# Designing a nanobody against BolA-like protein 1

The target is BolA-like protein 1 from a Rhabditida nematode, possibly just one domain of it.

Target sequence: MNTSKEGSVARAIHEKLHSFFSPIHLEVVCESYMHNVPKGSEKHFRVQIVSEKFEGCSVIQRHRLVNSCLADELSGHVHALRIDAIPPSKWMGQKTPESPHCRGGGGL

Starting nanobody: DVQLQESGGGLVQAGGSLRLSCAASGSLLSAIIVGWWRQAPGKEREFVARIADDGDTGLADSVKGRFTISIDSAENTLALQMNRLKPEDTAVYYCFAIGKKEYWGQGTQVTVSS

Predicted structure:
Amino acid sequence: MNTSKEGSVARAIHEKLHSFFSPIHLEVVCESYMHNVPKGSEKHFRVQIVSEKFEGCSVIQRHRLVNSCLADELSGHVHALRIDAIPPSKWMGQKTPESPHCRGGGGL
Amino acid sequence: DVQLQESGGGLVQAGGSLRLSCAASGSLLSAIIVGWWRQAPGKEREFVARIADDGDTGLADSVKGRFTISIDSAENTLALQMNRLKPEDTAVYYCFAIGKKEYWGQGTQVTVSS
Repeated sequence: MNTSKEGSVARAIHEKLHSFFSPIHLEVVCESYMHNVPKGSEKHFRVQIVSEKFEGCSVIQRHRLVNSCLADELSGHVHALRIDAIPPSKWMGQKTPESPHCRGGGGL
Repeated sequence: DVQLQESGGGLVQAGGSLRLSCAASGSLLSAIIVGWWRQAPGKEREFVARIADDGDTGLADSVKGRFTISIDSAENTLALQMNRLKPEDTAVYYCFAIGKKEYWGQGTQVTVSS
């Protein structure tokens, strides 16, 4: 309901990931409302995180690093964690040029 | 906690080889990823190679086919075999281990002369 995504669990996840990975992009979203849990629960989370520390790592290795960082949360309150861990070399965010076409034809 | 110490750096002619070692005082087995980064003068550090606790390896494109990473779990050491060295491989090489915490060595200088 009213977002405890800014609550103590969400804040702890965000702060731990930010501190450990020094990410260029970090999004932490509580998804408990999408599951059969009490309203206001903080048990299901989605994380998108972009960090140089994922360079050279397989998807499995990146997920293990994130899970290791959040071991306390995962052994306790957090029931499920969906992870999208991306090295900067593979991220299509603001570093990806827009598609060229008439309006944008000059690397807009 | 884990303390990492690199050795094996030095001066070598282009085309030559070096083998770096990284000894750990703590358990490397608690790490998820161990590996090497390097930093050349005036440049940002860059990833070189890593090996996961399941033996899977990853290397930077610039060193594939020339460098090999391995771990000796019995001796708790990490090695980087560097072959066909080029002047652009000149850098300080850092051993690292990452799991619940991140640990780095002090670095060892590798200089490749033409």

The site comprises target residues F20, E52, K53, Q61, R64, L65 and S68 in helices, and a loop from E55 to S58. Numbering is sequential along each chain, not by an antibody scheme. None of these binders has been made or tested; all structures and binding effects are predictions.

## R50I and G58A

For R50I with G58A, both in CDR2, the predicted verdict is a loss. Binder R50 originally lies against target G56 and C57, while binder G58 only grazes target G56. The variant has no reliable pose, and neither replacement can be singled out.

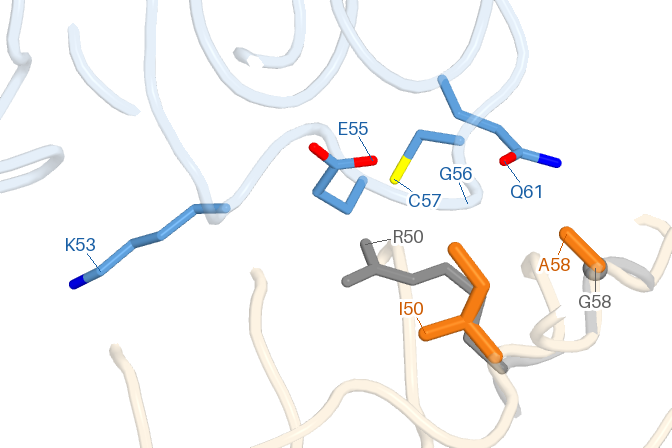
R50I and G58A overlaid on the earlier pose near target G56 and C57, with old side chains gray, new ones orange and target residues blue. Throughout, dashed lines are the polar contacts of just the one model drawn; some don't hold up in repeat predictions, and the text doesn't count them.

## I98L

Judged against the best design so far, I98L in CDR3 leaves predicted binding about unchanged. Isoleucine contacts target F20 and L65, whereas leucine keeps only L65. Their similar size and hydrophobicity may explain the tolerance. The starting design stays.

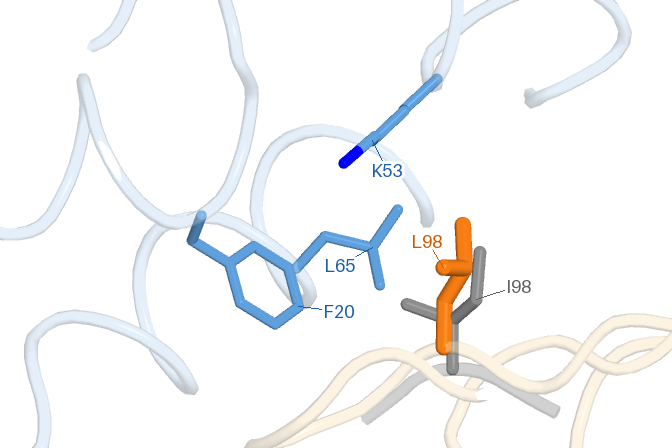
I98L with target F20, K53 and L65.

## I33K

With I33K in CDR1, predicted affinity falls sharply. The isoleucine nestles against target C57, Q61 and L65, and the lysine variant cannot be placed with confidence. A charge is probably costly in this largely nonpolar spot.

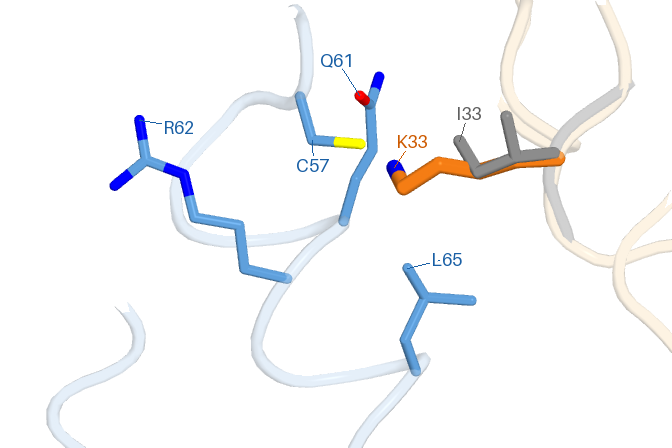
I33K overlaid on the earlier pose near target C57, Q61, R62 and L65.

## R50F and K101L

The variant carrying R50F and K101L is predicted to bind far less tightly than the best design so far. Binder R50 meets target G56 and C57, and K101 in CDR3 just brushes target F20. No dependable pose emerges. A rigid ring may fit the target loop poorly, but the replacements' effects cannot be separated.

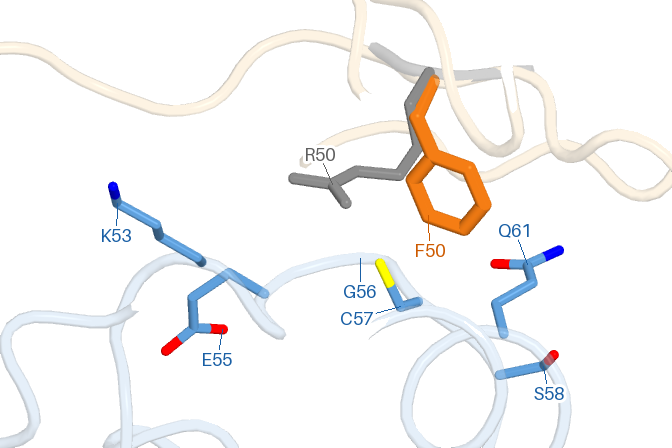
R50F overlaid on the earlier pose near target E55, G56 and C57.

## R50N

R50N alone makes a stronger predicted binder. Asparagine gives up arginine's contact with target C57 but stays against G56 and hydrogen-bonds to its backbone. Elsewhere, binder W37 gains contact with target E52, while binder D56 loses its hydrogen bond to target Q61.

Glycine leaves its backbone accessible, so a short polar partner plausibly suits this loop better than arginine or the hydrophobic residues tried. R50N is carried forward.

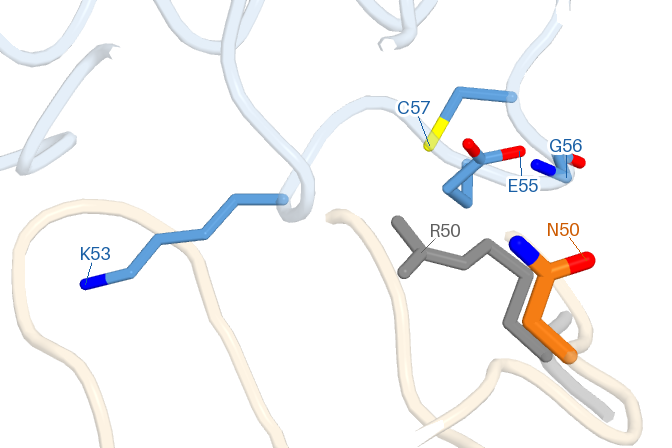
R50N with target E55, G56 and C57.

## K100P

For K100P in CDR3, the predicted verdict is neutral. In the best design so far, the lysine only skims target F20 and S68, and proline does likewise. The lysine's charge seems dispensable, but the replacement is not adopted.

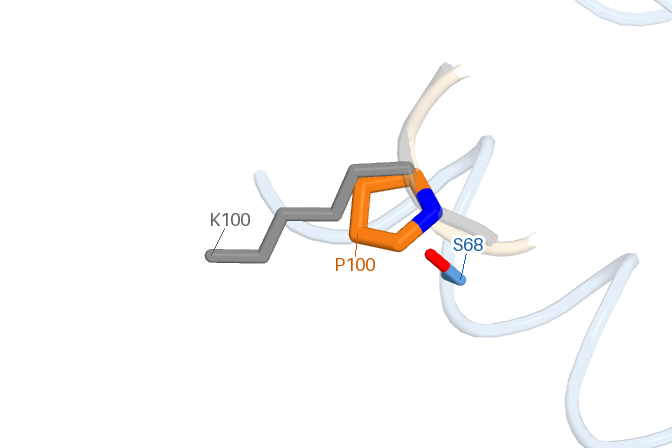
K100P with target S68.

## E102D

Against the best design so far, E102D in CDR3 greatly diminishes predicted binding. Both acids contact target K53 and form a salt bridge with it. Meanwhile, binder I98 loses contact with target L65, and binder I33 gains it. Aspartate is one methylene shorter, so reaching K53 may pull CDR3 out of position, although the contacts hardly explain so large a loss.

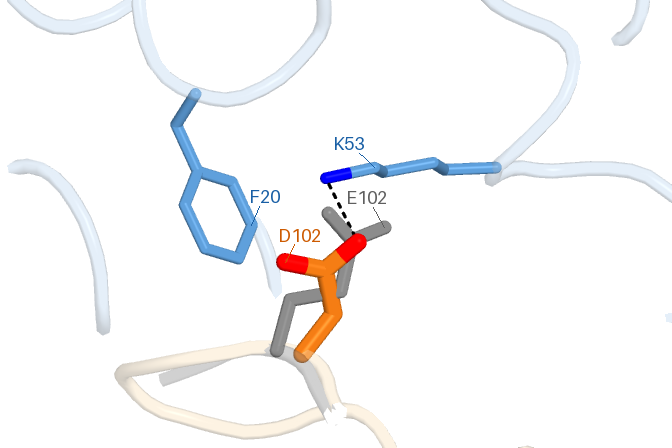
E102D with target F20 and K53.

## K100I

When the binder takes K100I, its predicted affinity falls. Isoleucine, like lysine and proline, makes only glancing contact with target F20 and S68. The contacts do not explain why it fares worse than either.

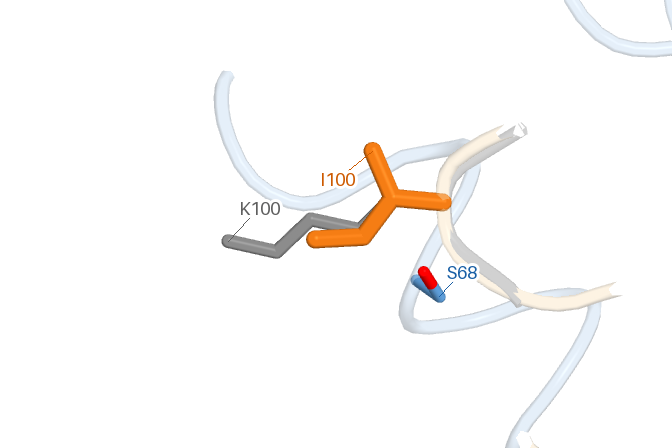
K100I with target S68.

## A52Y and D54H

The variant with A52Y and D54H, both in CDR2, is expected to bind much less tightly than the best design so far. Binder A52 rests against target Q61, which binder D54 scarcely reaches. No trustworthy pose is found. Tyrosine may crowd Q61, though the histidine could also be responsible.

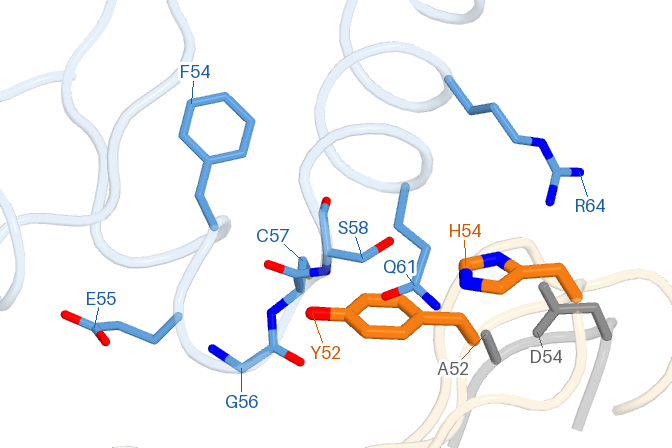
A52Y and D54H overlaid on the earlier pose near target S58, Q61 and R64.

## E102Q

E102Q makes an about equally effective binder in the prediction. Glutamine trades the salt bridge with target K53 for a hydrogen bond, touches target F20 and hydrogen-bonds to its backbone. Since glutamine preserves glutamate's length and aspartate preserves its charge, reach appears to matter more than charge here. Glutamate is retained.

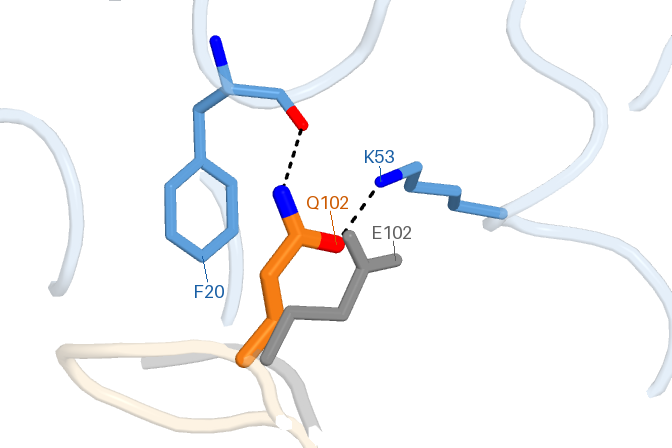
E102Q with target F20 and K53.

## I98P

For I98P, the predicted verdict is a heavy loss. In the best design so far, isoleucine contacts target F20, K53 and L65; with proline, the pose becomes uncertain. Proline reaches less far, restricts the backbone and lacks an amide hydrogen, any of which could unsettle CDR3.

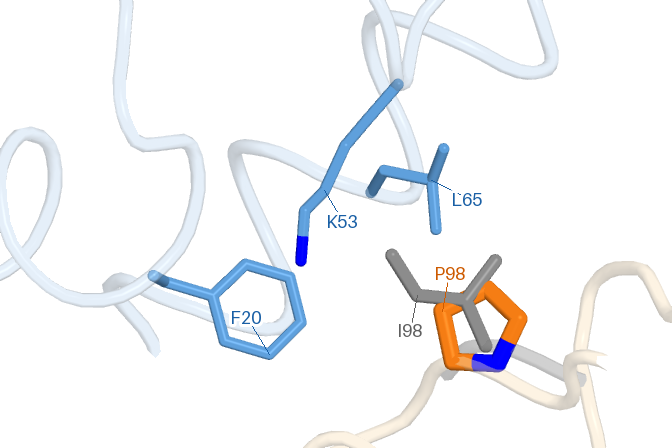
I98P with target F20, K53 and L65.

## A52G

Compared with the best design so far, A52G improves predicted binding. Removing the methyl group leaves position 52 with little contact with target Q61, but binder D54 now hydrogen-bonds to that glutamine. Extra room or flexibility may let CDR2 settle into this arrangement. A52G joins R50N in the best design so far.

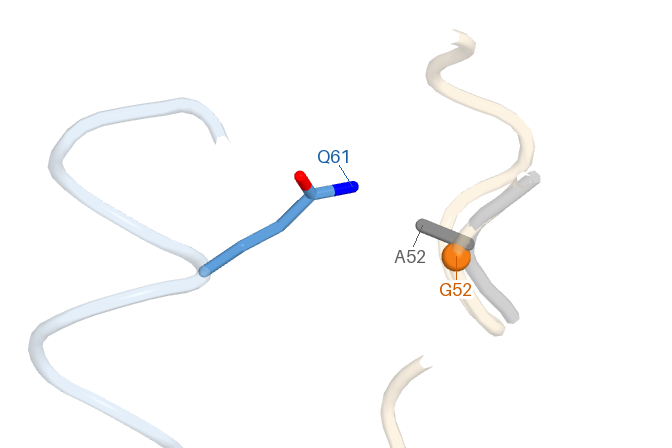
A52G with target Q61.

## I98H

With I98H, computed affinity drops steeply. Histidine keeps isoleucine's contacts with target F20, K53 and L65, and also reaches F21. Touching more of the target is not necessarily better: a flat, polar ring probably suits this hydrophobic patch less well than an aliphatic chain.

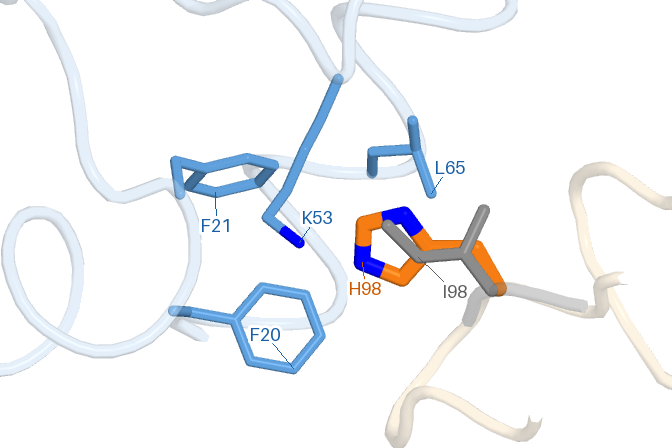
I98H with target F20, F21, K53 and L65.

## G58H and K101L

The variant combining G58H and K101L is predicted to bind far less tightly than the best design so far. Histidine grazes target G56, as glycine does, and also Q61; leucine, like lysine, only brushes target F20. Binder N50 loses its packing against target G56, which may contribute. K101L has now featured in both this large loss and the one with R50F, but never alone, so blame remains unassigned.

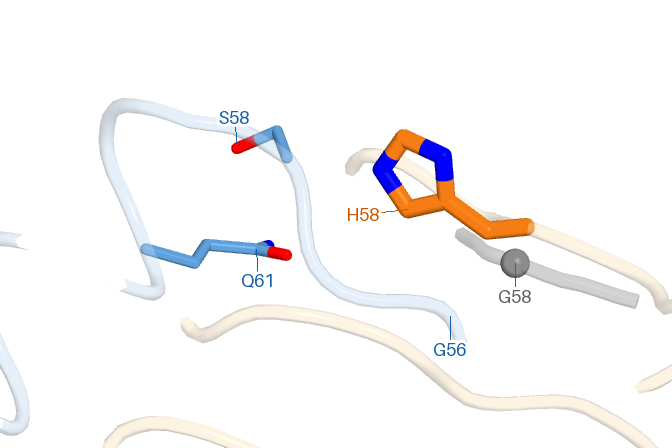
G58H with target G56, S58 and Q61.

## D56P and I98N

D56P in CDR2 together with I98N makes a much weaker predicted binder, with no convincing pose. Binder D56 has only marginal contact with target S58 and Q61, while I98 sits against target F20, K53 and L65. A polar residue at 98 echoes the histidine result, but proline could equally distort CDR2.

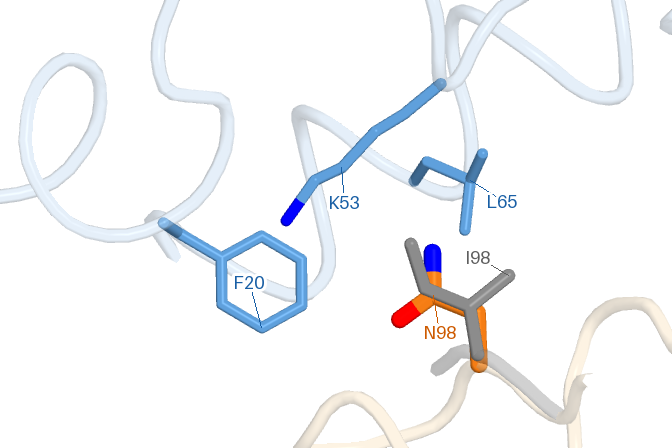
I98N overlaid on the earlier pose near target F20, K53 and L65.

## G52V and K101Q

For G52V with K101Q, the predicted verdict is a large loss. Binder G52 and K101 lie at the fringes of target Q61 and F20, respectively, and the variant cannot be positioned reliably. Valine may fill space that glycine frees, consistent with the other results at 52, though K101Q may contribute.

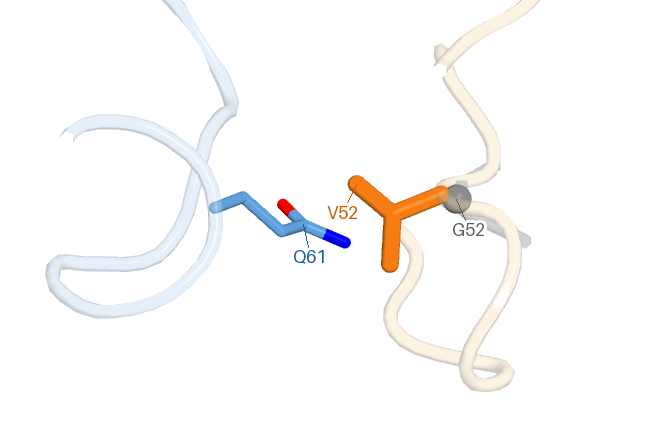
G52V overlaid on the earlier pose near target Q61.

## I33L and D53S

Relative to the best design so far, I33L with D53S greatly weakens predicted binding. Leucine keeps isoleucine's contacts with target C57 and Q61 and adds L65. In CDR2, serine gives up aspartate's salt bridge with target R64 and hardly reaches it. Binder I98 also loses contact with target K53. The missing bridge is a plausible cause, but is not isolated here.

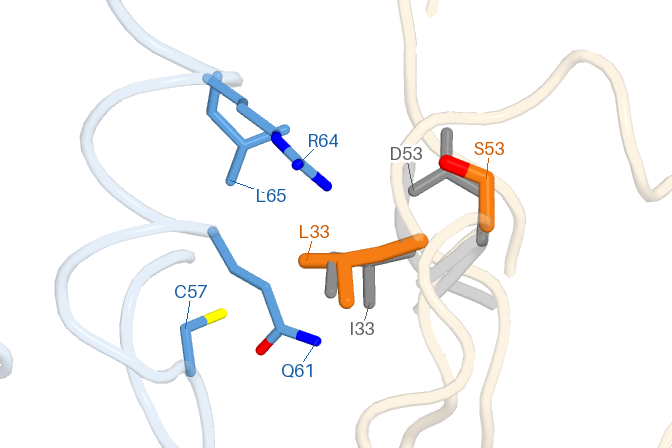
I33L and D53S with target C57, Q61, R64 and L65.

## A31F and I98L

With A31F and I98L, predicted affinity rises. Position 31 in CDR1 has no consistent target contact as either residue. Leucine at 98 keeps target F20 and L65 but lets go of K53, so the contacts do not explain the gain. I98L alone was neutral in the starting design, which hints at an indirect role for F31, but the background has since changed. Both replacements are carried forward.

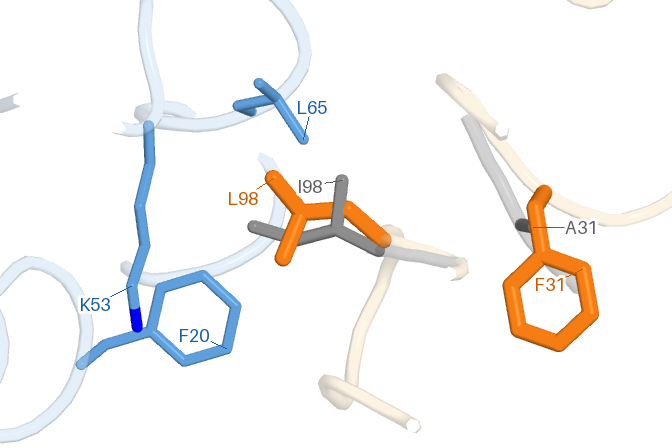
I98L and A31F, with target F20, K53 and L65.

## D53I

The D53I variant is predicted to bind less tightly than the best design so far. Aspartate's salt bridge with target R64 disappears, and isoleucine finds no lasting contact in its place. Together with the serine variant, this suggests that the acid is worth keeping.

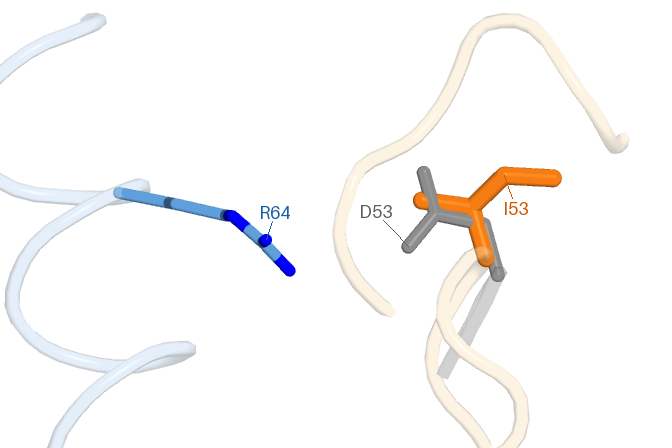
D53I with target R64.

## What this target wants from a binder

The best design overall carries A31F, R50N, A52G and I98L. It is predicted to bind far better than the starting nanobody, with moderate confidence in the modelled interface.

Final sequence: DVQLQESGGGLVQAGGSLRLSCAASGSLLSFIIVGWWRQAPGKEREFVANIGDDGDTGLADSVKGRFTISIDSAENTLALQMNRLKPEDTAVYYCFALGKKEYWGQGTQVTVSS

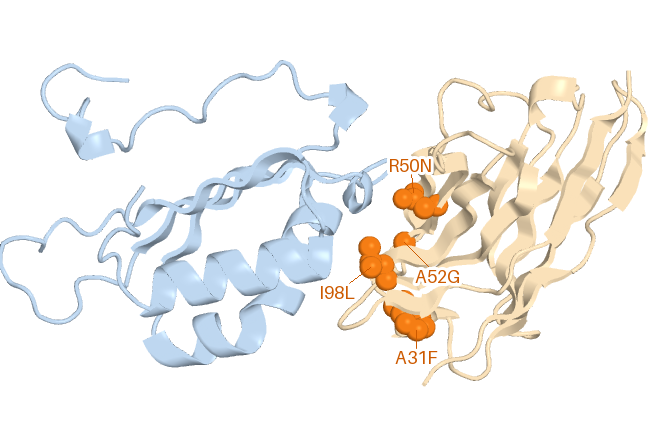
The final complex, with the target pale blue, the binder pale orange and side chains that differ from the start as orange spheres.

The predictions favor aliphatic side chains on the target's nonpolar surface: isoleucine or leucine at binder 98 against target F20 and L65, and isoleucine at binder 33 against target C57 and Q61. Binder I32 contacts target R64 and L65, while framework residues W37 and F47 cover target E52, E55 and G56; these binder positions were never varied.

Around that surface, the predictions favor well-placed polar groups. Asparagine at binder 50 hydrogen-bonds to the target loop's backbone, at E55 in the final model. Glycine at binder 52 appears to let D54 reach target Q61. Binder 53 prefers aspartate opposite target R64, and binder 102 the reach of glutamate or glutamine toward target K53.

The predictions argue against lysine at binder 33, proline or histidine at 98, aspartate at 102, and isoleucine at 53 or 100. Larger residues at 52 or 58, hydrophobic ones at 50 and replacements of K101 also merit caution, although they fared poorly in pairs and were never tried alone.